A binder for this site on eukaryotic translation initiation factor 3 subunit I, from Stramenopiles, has to handle two kinds of chemistry at once. The surface is mostly loops, where exposed hydrophobic side chains lie among acids and bases, so covering the greasy groups also means finding partners for the charges next door. The structures are computed, not measured, and every effect on binding is a prediction drawn from them.

The target sequence is: MRPYLLQGHERPITVIKYNYDGDLLFSASKDQIPCIWRVENGERLGTFHGHKGTVWDLDCDRFSKQLLTASADATVKLWNIQSGDLQHTFTHRGPVRGVAWSEDNKKFATISDPFVEHNAKITIFDTAELDGESDEDDLEPLLEIDVPKENSRRVQMTNISWTALNEHLLIAFDNGIVRLYNPTTGTIEEEIRVHDKKINRLQLNQSKSLFITSSADFTSKLYDTANLKHLKTYTTDRPVNDAVISETKDHILLGGGQEAMSVTTTSGKVGKFETRFFELVYETEFGSVKGHFGPINALAINPNGRNYASGAEDGYVRLHFFDKSYLDMKDPVPEAAEGTEELSTDDDDEDNQGNE

The starting binder, an acidic helical miniprotein, is: MSEREEEEEEELFKELLEIIAQPPDKEGEEFFVERVLKVLKKSKLSEDDWEDIKRVVLDNFSDDPEINEEMEEEFEEVLEEEFGED

A model of the two together, with the target as the first chain:
Amino acid sequence: MRPYLLQGHERPITVIKYNYDGDLLFSASKDQIPCIWRVENGERLGTFHGHKGTVWDLDCDRFSKQLLTASADATVKLWNIQSGDLQHTFTHRGPVRGVAWSEDNKKFATISDPFVEHNAKITIFDTAELDGESDEDDLEPLLEIDVPKENSRRVQMTNISWTALNEHLLIAFDNGIVRLYNPTTGTIEEEIRVHDKKINRLQLNQSKSLFITSSADFTSKLYDTANLKHLKTYTTDRPVNDAVISETKDHILLGGGQEAMSVTTTSGKVGKFETRFFELVYETEFGSVKGHFGPINALAINPNGRNYASGAEDGYVRLHFFDKSYLDMKDPVPEAAEGTEELSTDDDDEDNQGNE
Amino acid sequence: MSEREEEEEEELFKELLEIIAQPPDKEGEEFFVERVLKVLKKSKLSEDDWEDIKRVVLDNFSDDPEINEEMEEEFEEVLEEEFGED
Repeated sequence: MRPYLLQGHERPITVIKYNYDGDLLFSASKDQIPCIWRVENGERLGTFHGHKGTVWDLDCDRFSKQLLTASADATVKLWNIQSGDLQHTFTHRGPVRGVAWSEDNKKFATISDPFVEHNAKITIFDTAELDGESDEDDLEPLLEIDVPKENSRRVQMTNISWTALNEHLLIAFDNGIVRLYNPTTGTIEEEIRVHDKKINRLQLNQSKSLFITSSADFTSKLYDTANLKHLKTYTTDRPVNDAVISETKDHILLGGGQEAMSVTTTSGKVGKFETRFFELVYETEFGSVKGHFGPINALAINPNGRNYASGAEDGYVRLHFFDKSYLDMKDPVPEAAEGTEELSTDDDDEDNQGNE
Repeated sequence: MSEREEEEEEELFKELLEIIAQPPDKEGEEFFVERVLKVLKKSKLSEDDWEDIKRVVLDNFSDDPEINEEMEEEFEEVLEEEFGED
């Protein structure tokens, strides 16, 4: 089975997400223009024009009617998915790093960077006030939470999610900390040290029972969301930029940056940018998929387990469909990992001269 | 704070944001940091603010790590000149 190479972005990919049903894929990039793709065949369905900076994050609502995007242009934008029309712009006091719908889609929360005399902030907006509103950008947030310096340093939030039943905001930080905030009072209810270095991304599984972190410390860590108990650690030989939990297999997919030492080796360039497959329970790598020409920045796995997508510094999104041998796997098959065989999604791409 | 000072701060915010949020083409990369630094030198922003802006610039600006490293060194040099000890 061949991957679809999704062309449309001209700069590094920053985020990739499926919608809830797994029939749509969204991507964003430093090129400022988010794209929507049909998963079935990789067709680009549209683009969302309006941002004037890198789009760092996006989130599709539960029924795929509205899209939120967060940008370095200090705005969050709300879009009608079917038409591509911009519905509202939410102005912030700094670059917006993350955005997340509440589970019922009645609210959303954002995280913004410290910028020009303002600290990092968490902001919550009520979308119910948008019905019949003009396109004016002066809506007041329900809650603003200032996130001040830690140990004389301003901290940067790197990821925001709502926990199940909208009980908390789950936030990852560039100093390796994860926090639970009360979304009504704005108070910190729990804090744990997960990594000693930056958390690049945090992703929940669909039920929100588990989350996985990805860190510059070369690891991804799996946690129980309800009690913040550390469950598993997946160790690699390079910084991890993203990781996802399969909904249909006991598998973790992760991807990341290039080893510093690989710059000096002749063999280090080819295949260094793979999606790596780990056993969730045993914490062992059993396979990989190659094809990118730069570090992987973003990963997503379809809730239905039939495909996944990766996005990299090369500006490409690759949509990979699993073959029958993977889909029929009941327990991880050691020969798939032993073979070091690429999961059979990339065999024909090497004939493309794709340079220049 | 006077109304005039608030307007000047808002104009500074908008100017910096506009420069930083839109990455230049390859020919513009060399002058990009100079534009940012020129605006910063006119400002009364703190060293902490300069560090925040440096982070945003490096995150958004270049796809080439070697160029980003050169830009980071240029920022650090000017920071030492503006805020360093004698």

Helix 1 of the binder lays F13, L17 and I20 against the target's F115, while helix 3 brings carboxylates to the target's R97, K149 and R154. Each trial changes the template, meaning the best design so far, and is judged against it.

In the first trial, the F13->Y variant shows improved predicted binding. The phenylalanine in helix 1 packs on the target's R93, F115 and V116, whereas the tyrosine keeps only V116. Elsewhere, binder L17 reaches target P95, and binder A21 gains a main-chain hydrogen bond with target T54. The hydroxyl has no evident partner, so the benefit may come from how the helix settles. Y13 enters the template.

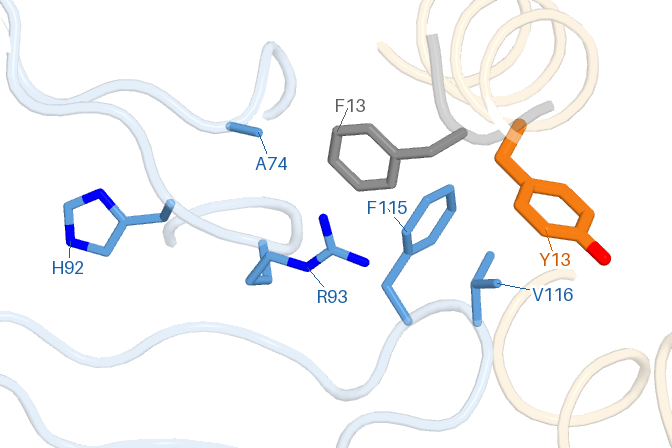
F13->Y beside target R93, F115 and V116, with the old side chain gray, the new one orange and target residues blue. Throughout, dashed lines are the polar contacts of just the one model drawn; only those that persist from model to model count as bonds in the text.

After D52->F, I53->V and D63->N, the binder is predicted to bind far more loosely. In helix 3, F52 lies against the target's P114 and R154 but cannot reproduce the aspartate's salt bridge to that arginine. The shorter V53 loses target F115, and loop residue N63 gives up a hydrogen bond to target N297. Any of these could contribute, and the template stays.

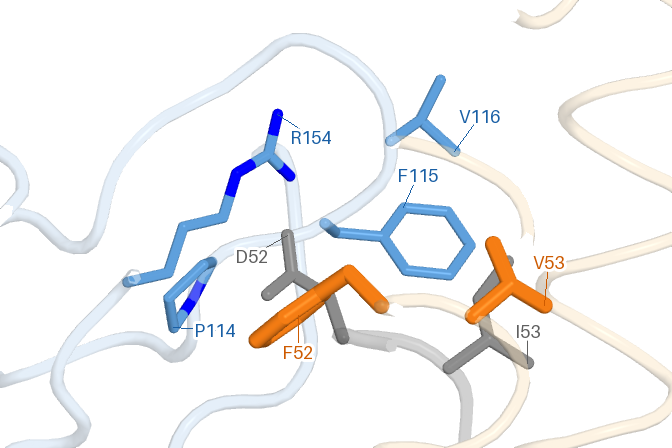
D52->F and I53->V with target P114, F115, V116 and R154.

As a result of S62->D, predicted affinity decreases. The serine, in the loop after helix 3, only grazes target K30. The aspartate puts a negative charge near target E313, so repulsion is a plausible cause, and binder Q22 and P23 lose contacts too. We keep the serine.

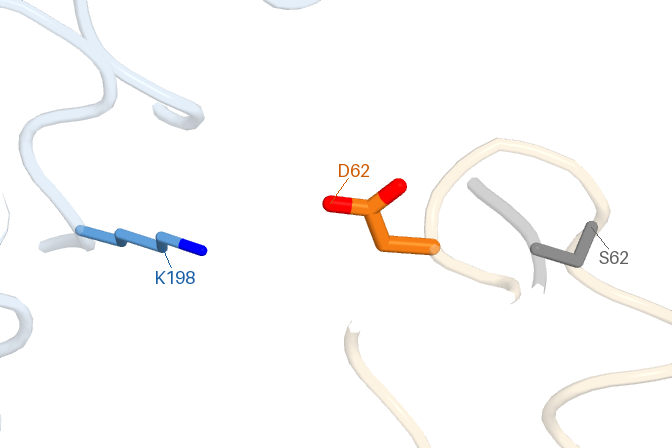
S62->D near target K198, with the old binder laid onto the new pose.

The K38->E variant shows essentially unchanged predicted binding. Neither side chain makes a lasting contact from this position in helix 2, which probably explains why even a charge reversal passes unnoticed. The template retains K38.

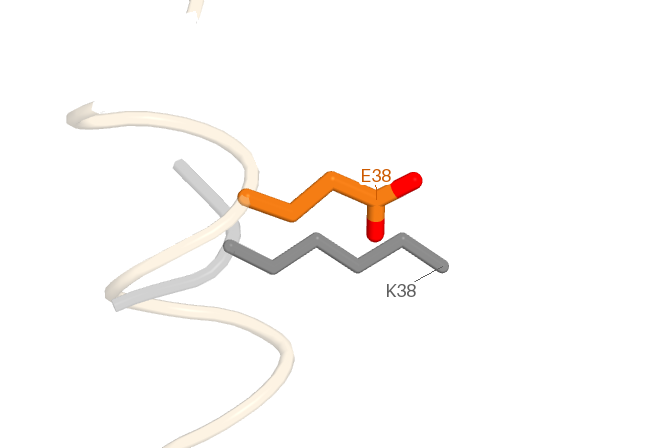
K38->E, with no target residue close enough to draw.

After L17->F, the binder is expected to bind much more weakly. The leucine fits against the target's A74, P95 and F115, and the ring adds A72 and D73 to those. But binder A21 loses its packing on those same two residues, along with its backbone bond to target T54. I read this as a bulky ring crowding out the end of its own helix, and L17 stays.

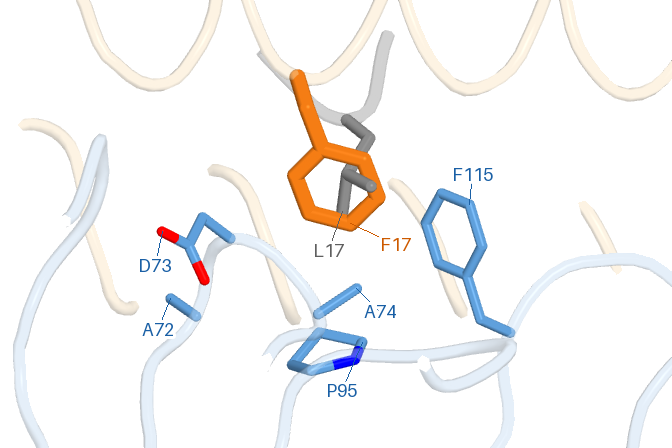
L17->F among target A72, D73, A74, P95 and F115.

With P23->D, D52->Y and D59->S together, predicted affinity falls sharply. In the template, P23 rests on target R11 and K30, D52 pairs with target R154, and D59 lies on target W56 while bridging to R97 and K198. The variant has no reliable placement, so its contacts cannot be read. Removing two well-paired carboxylates is a reasonable suspect, and the template is unaltered.

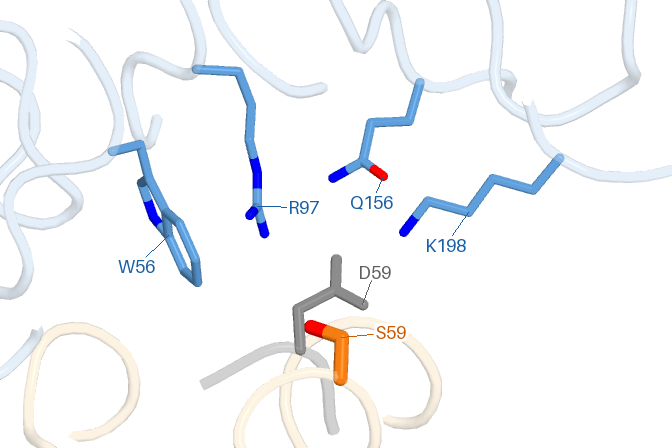
D59->S with target W56, R97, Q156 and K198.

The variant combining E10->L, L17->F and S62->E shows greatly reduced predicted binding. Again the model cannot settle on a complex. Binder E10 has no stable contact to lose, but F17 is already unfavorable alone, and E62 puts an acid where aspartate did poorly. None is carried forward.

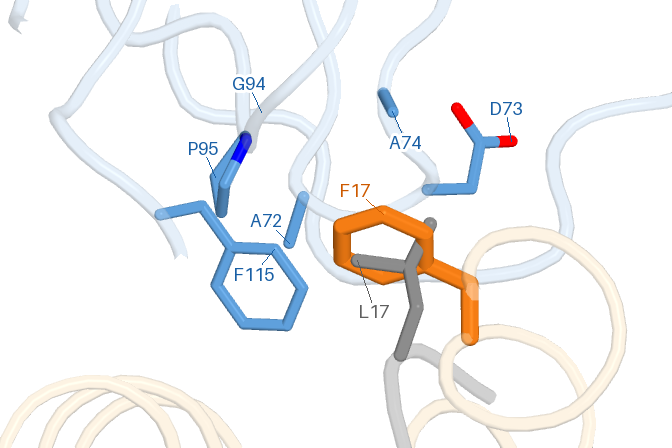
L17->F with target A72, D73, A74, G94, P95 and F115.

After I20->V and P23->N, the binder is predicted to bind more loosely. V20 still meets target F115, though with one carbon fewer. N23 hydrogen-bonds to the backbone of target K30, but the proline's packing is gone, as are the backbone bonds from binder A21 to target T54 and from binder P24 to target R11. The end of helix 1 and its loop seem less well seated, and we keep the template.

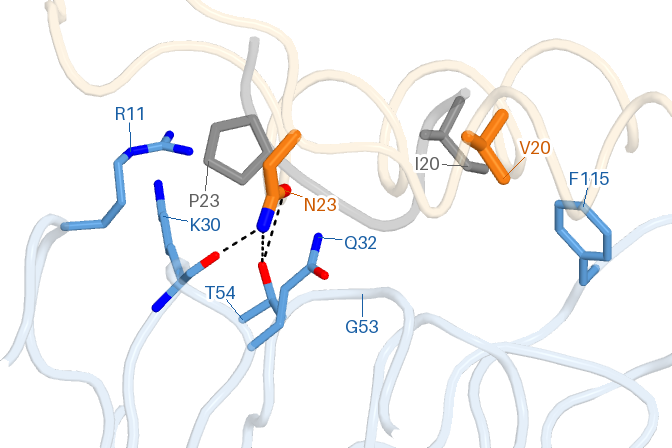
I20->V and P23->N with target R11, K30, T54 and F115.

As a result of Q22->N and I53->E, computed affinity drops steeply. The template's Q22 hydrogen-bonds to target Q32, and its I53 packs on target F115. No trustworthy pose emerges for the variant. A carboxylate against a phenyl face would be costly to desolvate, though the shortened amide may also matter. Both changes are dropped.

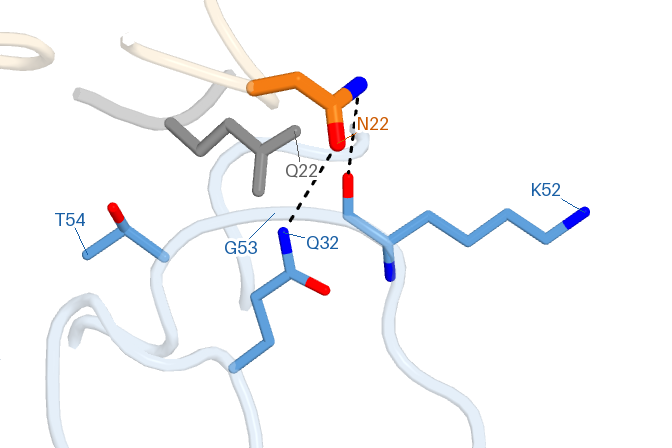
Q22->N near target Q32, K52, G53 and T54.

The Y13->E, E66->I variant shows reduced predicted binding. E13 forms a salt bridge with target R93 and touches F115 and V116, while position 66 in helix 4 stays off the interface. However, binder E9 now approaches the like charge of target E117, and binder A21 loses its bond to target T54. The new ion pair apparently does not compensate, and the template stands.

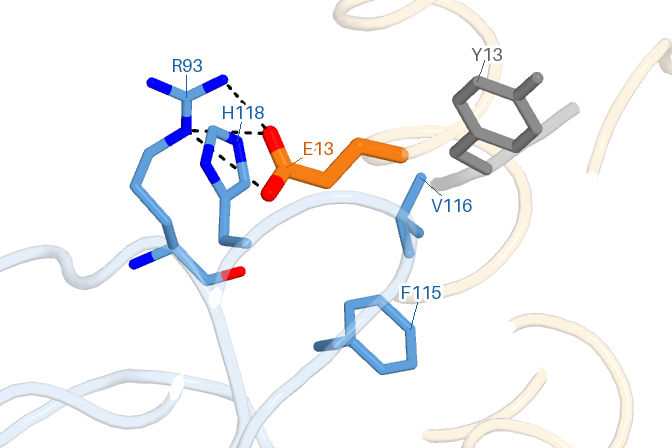
Y13->E with target R93, F115, V116 and H118.

After V56->I and N60->Q, the binder is predicted to bind tighter. Each adds one carbon in helix 3 and keeps the same partners: I56 packs on target P95, and Q60 hydrogen-bonds to target T54 and K30. Binder Y13 gains contacts with target R93 and F115, and binder F61 makes a backbone bond to target K30, although binder L17 leaves target P95. The longer side chains may fill the gap better, but their contributions cannot be separated. Both join the template.

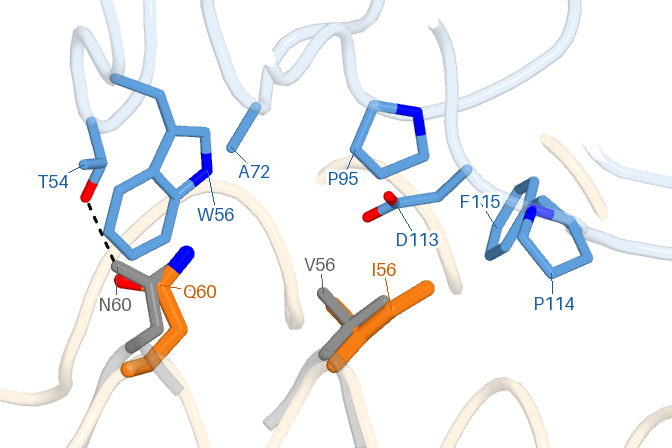
V56->I and N60->Q with target T54, W56, P95, D113 and F115.

As a result of A21->S, P23->A and N68->A, predicted affinity increases. S21 keeps the backbone bond to target T54 and packs on A72 as well as D73. A23 preserves the backbone bond to target R11 and the packing on K30, while position 68 in helix 4 has no steady partner. Binder L16 and L17 pick up target F115 and P95, respectively, as Y13 loses its recent gains and Q22 its hydrogen bond. Small residues here may let helix 1 sit more snugly. All three go into the template.

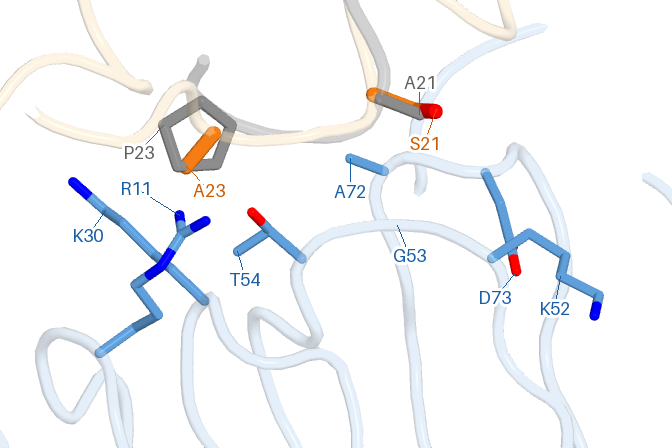
A21->S and P23->A with target R11, K30, T54, A72 and D73.

The D25->L, D63->E variant shows weaker predicted binding. Loop position 25 only brushes target R11 with either side chain. E63 exchanges the aspartate's packing on target P295 and E313 for a backbone bond to E313, and binder D59 loses its packing on target R97. These shifts do not clearly explain the result, and neither change is kept.

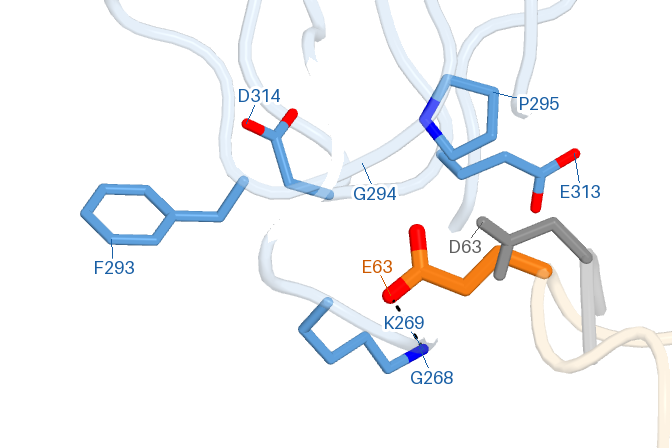
D63->E with target F293, G294, P295, E313 and D314.

After Q22->V and D63->E, the binder is expected to bind about as before. Position 22 now merely skims target Q32, K52 and G53, and valine does the same. E63 behaves like the aspartate, lying on target P295 and close to the like charge of E313. That casts suspicion on D25->L in the previous trial, though it is never tested alone. The template remains.

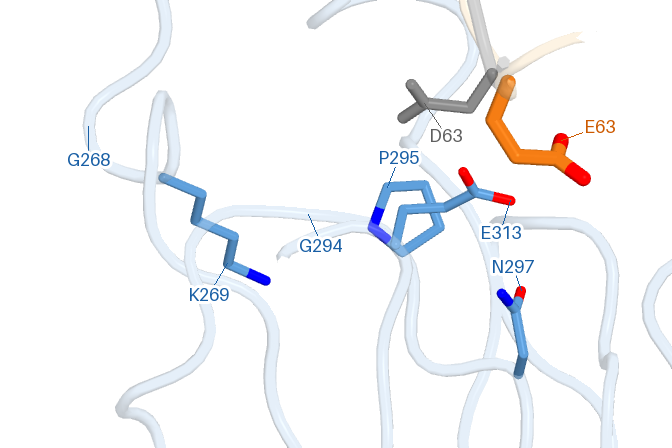
D63->E with target G294, P295, N297 and E313.

As a result of A23->F and D52->E, predicted affinity decreases greatly. F23 packs on target R11 and makes a backbone bond with target K52, but the longer E52 misses target R154 despite keeping its charge. The whole binder shifts, pulling its L17 off target P95 and its S21 off target T54 and A72. Either the ring's bulk or the lost salt bridge could be responsible, and the template is retained.

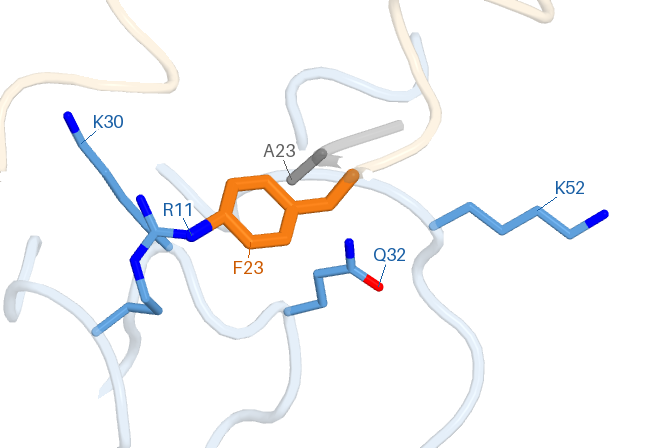
A23->F with target R11, K30, Q32 and K52, with the old binder laid onto the new pose.

The best design overall carries F13->Y, A21->S, P23->A, V56->I, N60->Q and N68->A. It is predicted to bind far better than the starting binder, with a confidently modeled interface.

Its sequence is: MSEREEEEEEELYKELLEIISQAPDKEGEEFFVERVLKVLKKSKLSEDDWEDIKRIVLDQFSDDPEIAEEMEEEFEEVLEEEFGED

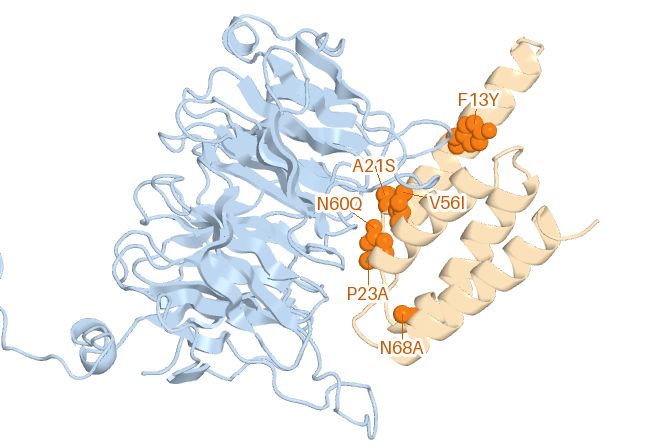
The final complex, with the target pale blue, the binder pale orange and the side chains that differ from the start as orange spheres.

For this target, the predictions favor an aliphatic core of binder L16, L17, I20, I53 and I56 around the target's F115 and P95, with tyrosine at binder position 13 beside target V116. They favor small residues at binder positions 21 and 23, where the main chain bonds to target T54 and R11, and an amide at 60 to meet target T54. Around that core, binder aspartates meet the target's bases: D48 with K149, D49 and D52 with R154, and D59 with R97 and K198. Binder R55 answers target D174.

The clearest things to avoid are phenylalanine at binder position 17 and an added acid at 62, near target E313. The combined changes also argue, less directly, against replacing binder D52 or D59, shortening I20 or I53, putting a charge at 53, or placing a large ring at 23. Binder positions 22 and 38 appear more forgiving. Overall, the models favor modest adjustments that preserve the backbone hydrogen bonds and salt bridges over bulkier side chains that simply touch more of the target.